# Shaping a minibinder for pyrophosphatase PpaX

The target is pyrophosphatase PpaX from Listeria monocytogenes serotype 4b.

Target sequence: MTGKITTLLFDLDGTLINTNELIIKTFQVTFQEFMPDRVFTREDILPFIGPSLMETFREINPAHADEMRAFYREYNLKHHDDLILEYDGVYEAIRALYEEDYKLGIVSTKMYDTIMRGLKVTGLDKFFQVVIGLDQVSNAKPDPEGIEMALSLLNATKEEAIMIGDNYHDIEAGKNAETLTAGVAWAIKGPEHLAQFQPDFMLEKMSDLLAIVRDEE

Starting minibinder: LSEEIREIVEELAEYLPEEAELLRRVAGELPPAYLRFAYDKARSGRSEVARNIFRQGVSNIERARN

A model of the two together, with the target as the first chain:
């Protein structure tokens, strides 16, 4: 039997849990504190997700960049558990996959302890047998190391596996590991951007995975 | 424990002295791949990575019990 999926590997941020809203809110509060006379819309803030925080603040407000970074980091840490959000239907889909005995793992660029904190807050921690954080690999995504480690720990082959993520690094890491790949339509840069990297699937909702893995006919 | 895994545990304990007591106590409960990955990283001079791999293995055992 070829092509049967038994193993699903997920990115965390922007895929399983919505940490982008925490980041956006933290920028908004920081700008309100240091630049109350200037309006930054959500659209203005989206490009700041990813680049160096210090470079961003130096460009926007060089006189207060260090203070803004310190304020940002304090707020982000303090409010992490309160401001991370769930995506509709994700918990239920992951639970269903777990109850049907699929092998579930996480491969993330966050530090392991931070990953576990987000999983605990959202109640997802019990569903994942393997969690690979940045501090457990030599090479981050799009290098396949984390995916290959997760597969070995789950006793799974690349041919039985799909890597699911919201960022091009996730799709490229899956391709480099020679797994199937899925992008998520709720990716903050949009499904059209992610489609350029040619994932094998694009999920409109996490429950779409159930149809994909159950389709043996 | 297999002979391979017993050897890995003793050598890994040399690289991770602060974890040595815990490592010996729980090694039989860990999937062997955790020990092999941790050992490979420790031998290559990446003891912090090795420690983190071991800690994840322990965390996964604890989650499975709860």
């Amino acid at each position: 039997m070829t092509g049967k999926i038994t193993t699903l590997l997920f990115d965390l941020d922007g895929t399983l849990i919505n940490t982008n809203e925490l980041i956006i809110k933290t920028f908004q509060v920081t700008f309100q504190e240091f630049m109350p006379d200037r309006v930054f819309t959500r659209e203005d803030i989206l490009p700041f997700i990813g680049p160096s925080l210090m470079e961003t603040f130096r460009e926007i407000n060089p006189a207060h960049a260090d203070e803004m970074r310190a304020f940002y980091r304090e707020y982000n840490l303090k409010h992490h558990d309160d401001l991370i959000l769930e995506y509709d239907g994700v918990y239920e889909a992951i639970r269903a996959l777990y109850e049907e005995d699929y092998k579930l793992g996480i491969v993330s660029t966050k530090m392991y302890d931070t990953i576990m904190r987000g999983l605990k807050v959202t109640g997802l921690d019990k569903f994942f047998q393997v969690v690979i954080g940045l501090d457990q690999v030599s090479n981050a995504k799009p290098d396949p190391e984390g995916i290959e480690m997760a597969l070995s720990l789950l006793n799974a082959t690349k041919e039985e596996a799909i890597m699911i993520g919201d960022n091009y690094h996730d799709i490229e890491a899956g391709k480099n590991a020679e797994t199937l790949t899925a992008g998520v339509a709720w990716a903050i840069k949009g499904p059209e951007h992610l489609a350029q990297f040619q994932p094998d699937f694009m999920l409109e909702k996490m429950s779409d995975l159930l149809a994909i893995v159950r389709d043996e006919e | 424990l297999s002979e391979e895994i017993r050897e890995i545990v003793e050598e890994l304990a040399e690289y991770l002295p602060e974890e040595a007591e815990l490592l010996r106590r729980v090694a039989g409960e860990l999937p062997p791949a955790y020990l092999r990955f941790a050992y490979d990283k420790a031998r290559s001079g990446r003891s912090e990575v090795a420690r983190n791999i071991f800690r994840q293995g322990v965390s996964n055992i604890e989650r499975a019990r709860n």

The structures and binding effects described here may be plausible, but all are computed predictions and none has been measured.

## The binder's third and fourth helices

What does R63I do for the starting binder? Predicted binding stays just as poor. The change trades a long, charged side chain on helix 4 for a branched hydrophobic one, but neither version can be placed reliably on the target. The starting design remains the running best.

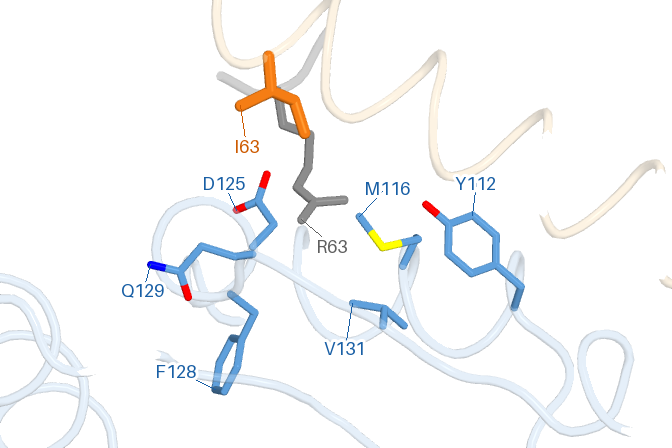
R63I, with the old side chain in gray, the new one in orange, and target residues including D125, F128 and Q129 in blue. Each close-up shows one of several predicted models, with close polar atoms joined by dashes; the text goes by what most predictions agree on, which may be fewer bonds.

How about A33I, on helix 3? It too makes no difference to predicted binding. Isoleucine offers more hydrophobic surface than alanine, yet the binder still has no well-defined position, and the change is dropped.

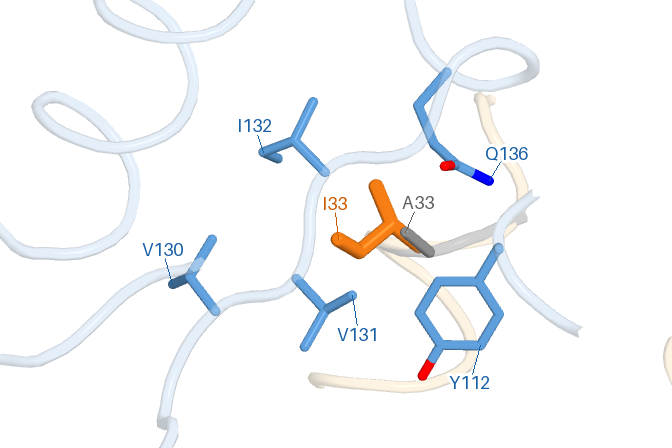
A33I near target Y112, V130 and V131, with the old binder overlaid on the new pose.

What comes of P31I+Y34F+F37Y? Binding is predicted to remain as weak as before. This round replaces a loop proline and, on helix 3, removes a hydroxyl from one aromatic ring while adding one to another. There is no dependable interface to interpret, so the starting design stays.

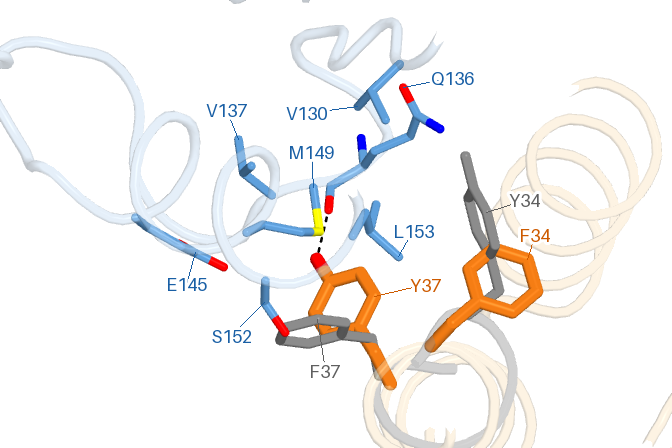
F37Y and Y34F, with target residues including M149, S152 and L153.

Does R55D+Q56I alter the picture? The binding prediction is no better and no worse. Reversing a charge on helix 4 and making its neighbor hydrophobic leaves the binder's placement unresolved, and neither change is kept.

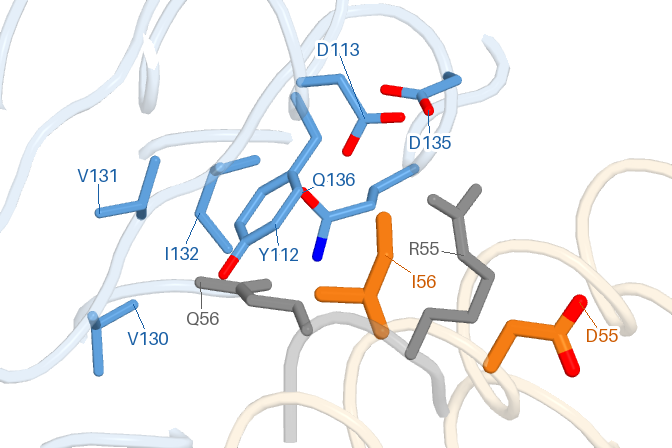
R55D and Q56I, with target residues including Y112, V131 and Q136.

And I53M+S59D, on the same helix? Again, predicted binding is equally poor. A flexible methionine and an added negative charge produce no convincing complex, so the starting design continues as the running best.

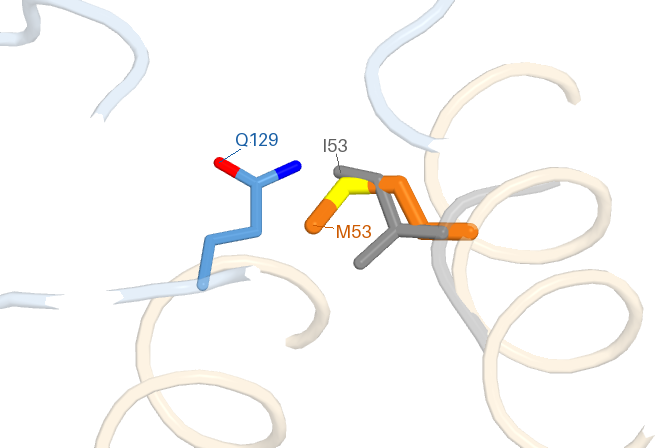
I53M near target Q129, with the old binder overlaid on the new pose.

What happens with F37Y alone? It is predicted to boost binding greatly. With F37 the binder has no settled position, whereas Y37 rests against M149, S152 and L153 on a target helix. Tyrosine plausibly suits this mixed patch because its ring can cover methionine and leucine while its hydroxyl tolerates polar surroundings, though no hydrogen bond from it is modelled.

The same change brings no gain alongside P31I+Y34F in the third round, so its benefit depends on the rest of the sequence. The F37Y design becomes the running best.

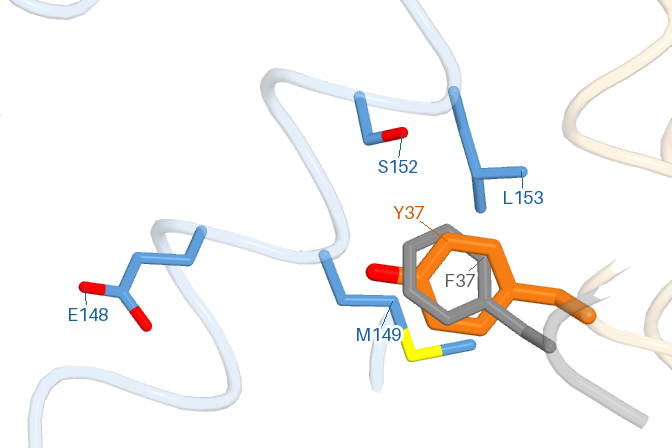
F37Y beside target E148, M149, S152 and L153.

## Helix 4 against target M149, Y112 and V131

How does I53M fare on this new background? The prediction is for sharply diminished binding. Binder I53 sits against target M149, and with methionine in its place the binder loses its defined position. The stiffer, branched isoleucine may fit here in a way that a longer, floppier chain cannot. I53 stays.

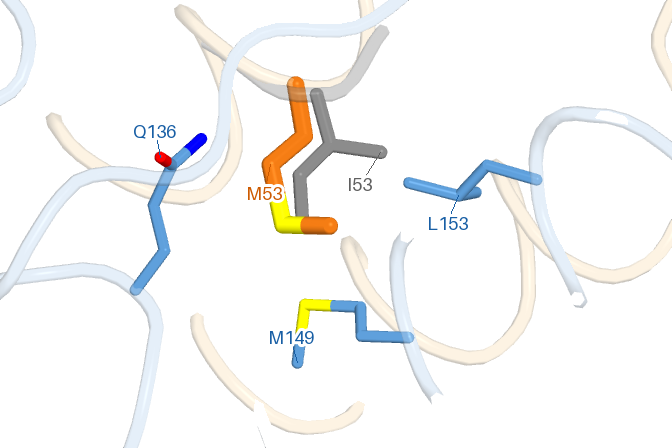
I53M with target Q136, M149 and L153.

What about Q56M, a helical turn farther along? This is also predicted to diminish binding greatly. Binder Q56 lies against target Y112 and V131 and forms a hydrogen bond to the V131 backbone, while the M56 design has no reliable placement. Methionine is similar in length but lacks the amide, which suggests that the hydrogen bond matters. The running best keeps Q56.

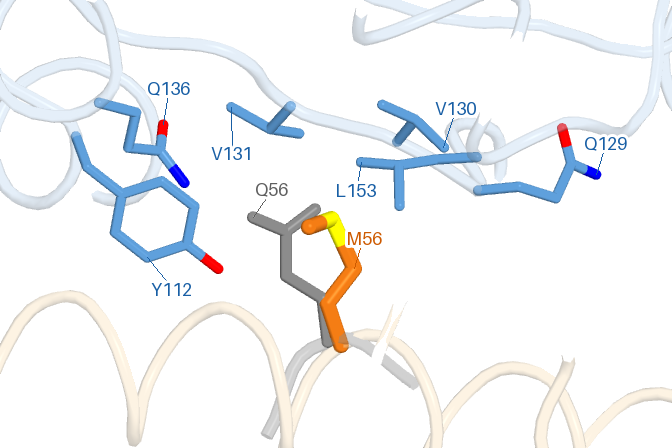
Q56M among target residues including Y112, V130 and V131.

## Around target L153 and beyond

Where does Y34F+S59T lead? The pair is predicted to boost binding, and it joins the running best. On helix 3, binder residue 34 touches target L153 as either tyrosine or phenylalanine. On helix 4, neither S59 nor T59 makes a lasting target contact, although nearby binder R63 now leans on target K126. This round alone cannot tell us which change is responsible.

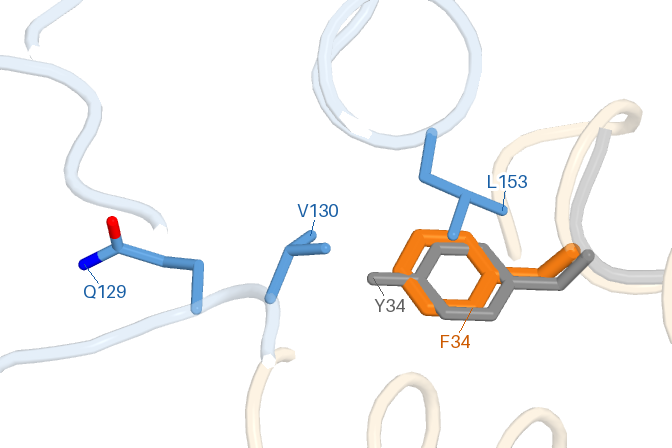
Y34F beside target Q129, V130 and L153.

What if F34Y puts the hydroxyl back? Predicted binding is essentially unchanged. Either ring meets target L153, while binder A33 gains contact with target S152 and binder Y37 loses its contacts with S152 and L153.

Since the hydroxyl seems to matter little, S59T is the likelier source of the previous gain, perhaps through a subtle effect on helix 4. The running best retains both F34 and T59.

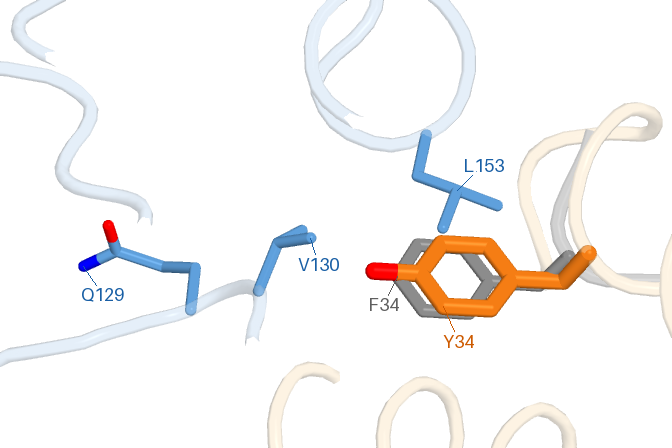
F34Y beside target Q129, V130 and L153.

How does the interface respond to A33Y+Q56Y+R63Y? Binding is predicted to diminish steeply. Beforehand, binder A33 touches target L153, binder Q56 engages target Y112 and V131, and binder R63 meets target K126. Afterward, no trustworthy arrangement remains. The rings may crowd the interface, or the loss of the Q56 amide may be enough by itself. Their effects cannot be separated, and all are discarded.

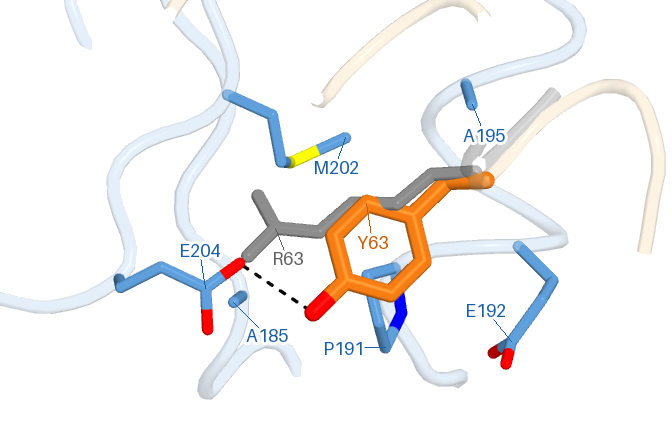
R63Y near target residues including P191, E192 and M202, with the old binder overlaid on the new pose.

What is the effect of E14R+P32D? It is predicted to diminish binding slightly. Binder positions 14, on helix 1, and 32, at the start of helix 3, have no persistent target contact before or after. Elsewhere, binder A33 picks up target S152, and binder Q56 loses its packing against target V131. A small indirect shift could account for the decline, and the pair is left behind.

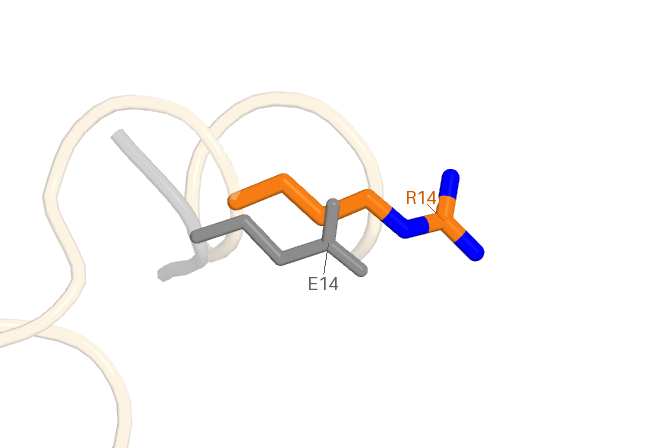
E14R, with no target residue close enough to be drawn.

Does I5L+E14K+F34Y make a difference? Modelled binding holds about level. Both helix 1 positions stay out of steady contact with the target, Y34 meets target L153 as F34 does, and binder A33 again reaches target S152. This supports the idea that either ring serves at position 34. The running best is unchanged.

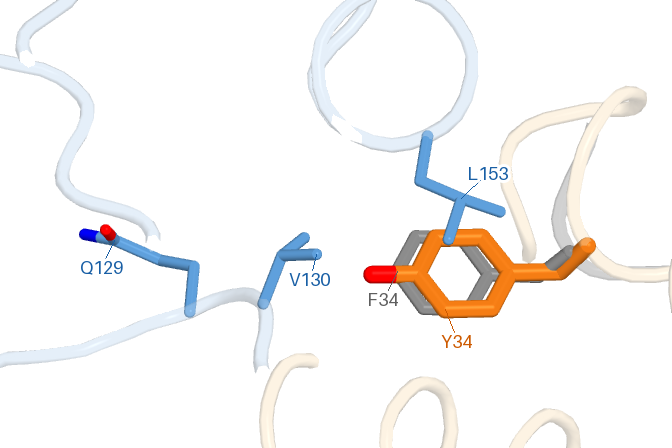
F34Y with target Q129, V130 and L153.

What follows from A33W+Q56L? Predicted binding is greatly diminished. The binder no longer docks in a definite way, so A33's contact with target L153 and Q56's contacts with target Y112 and V131 have no clear replacements. Tryptophan may be too large for the alanine's space, and a leucine side chain cannot form a hydrogen bond. Either could explain the loss, and neither is carried forward.

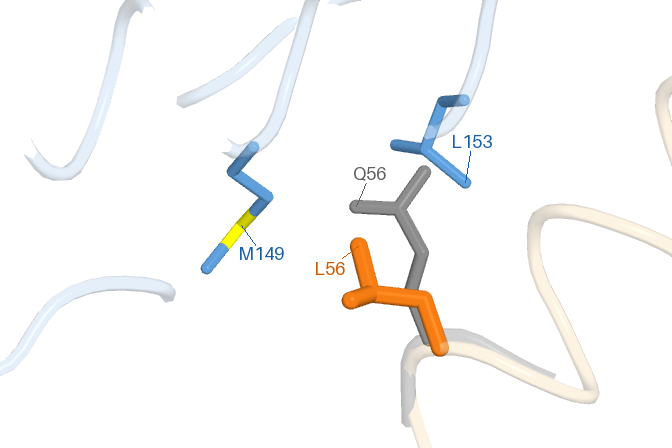
Q56L near target M149 and L153, with the old binder overlaid on the new pose.

## Helix 3 and the loop before it

What does P31I+A38S+D40E bring? The combination is predicted to boost binding greatly and becomes the running best. In the binder's loop, P31 has no steady partner, but I31 lies against target N155. Positions 38 and 40 on helix 3 make no lasting target contact in either form. Meanwhile, contact with target S152 passes from binder Y37 to A33.

Isoleucine reaches farther than proline and frees the backbone from proline's ring, which may let the loop settle against the end of the target helix.

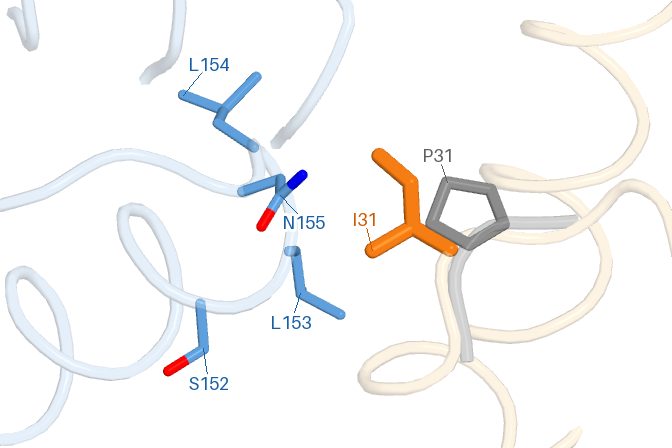
P31I beside target S152, L153, L154 and N155.

What happens when I31P restores the proline? This is predicted to diminish binding, so I31 stays. The contact with target N155 disappears, and target S152 switches back from binder A33 to Y37, isolating a contribution from isoleucine. The loss is less pronounced than the previous gain, so A38S or D40E may also help, although the contacts do not show how.

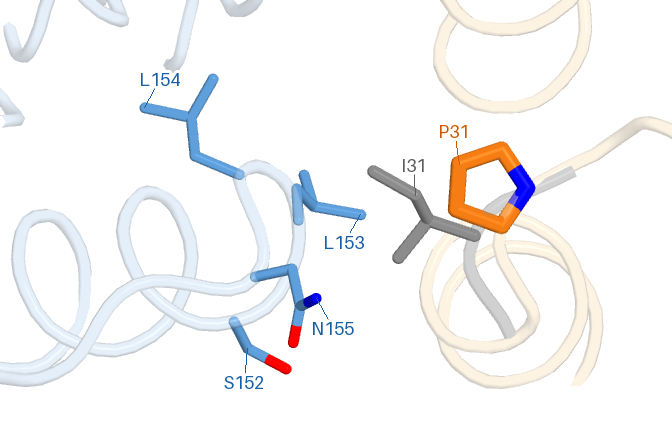
I31P beside target S152, L153, L154 and N155.

How does Y37Q+E48Y turn out? The pair is predicted to diminish binding severely and is not kept. Binder Y37 covers target M149 and L153, whereas binder E48 on helix 4 has no stable target contact. With both replaced, the binder's position becomes uncertain. Losing the ring at 37 is the more obvious explanation, but an effect of E48Y cannot be excluded.

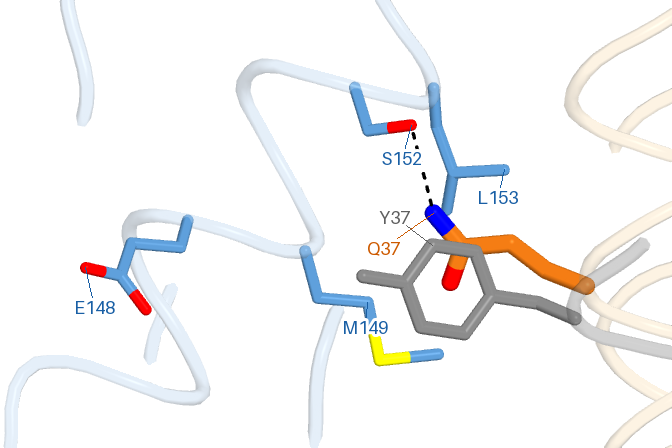
Y37Q with target E148, M149, S152 and L153.

## The whole interface

The best design overall carries P31I+Y34F+F37Y+A38S+D40E+S59T. It has a confidently modelled interface and is predicted to bind far better than the starting design.

Final sequence: LSEEIREIVEELAEYLPEEAELLRRVAGELIPAFLRYSYEKARSGRSEVARNIFRQGVTNIERARN

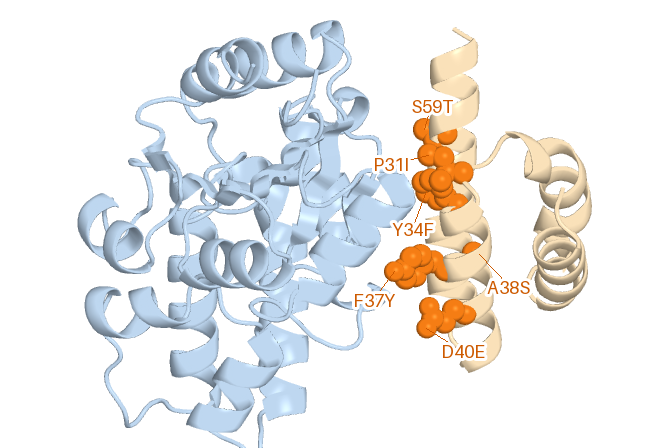
The final complex, with the target in pale blue, the binder in pale orange, and side chains that differ from the start as orange spheres.

Against target M149, S152 and L153, the predictions favor a largely hydrophobic binder surface. Tyrosine is preferred to phenylalanine at binder position 37, while either ring works at 34. Isoleucine is preferred to methionine at 53, against target M149, and to proline at 31, against target N155. A small alanine at 33 fits beside target S152 and L153, although the evidence against larger residues there comes from rounds that also replace Q56.

The rest of the modelled interface relies heavily on polar side chains reaching the target's backbone. Binder Q56 forms a hydrogen bond to target V131 while lying against Y112, and no design that replaces it improves the prediction. Binder K41 likewise bonds to the backbone of target Q136, binder N60 to that of Q129, and binder R63 to that of D125 and F128. Binder V49 and N52 add packing against target Q136 and Y112, respectively. Of these, positions 41, 49, 52 and 60 are never varied, so their preferences are untested.

The predictions therefore favor keeping Y37, the branched I31 and I53, and the Q56 amide, along with T59, whose apparent benefit is indirect. They argue against methionine at 53, hydrophobic replacements at 56, and combinations that crowd the interface with large rings. They also favor checking each change in context, since P31I+Y34F+F37Y does nothing for the starting sequence even though all three belong to the best design.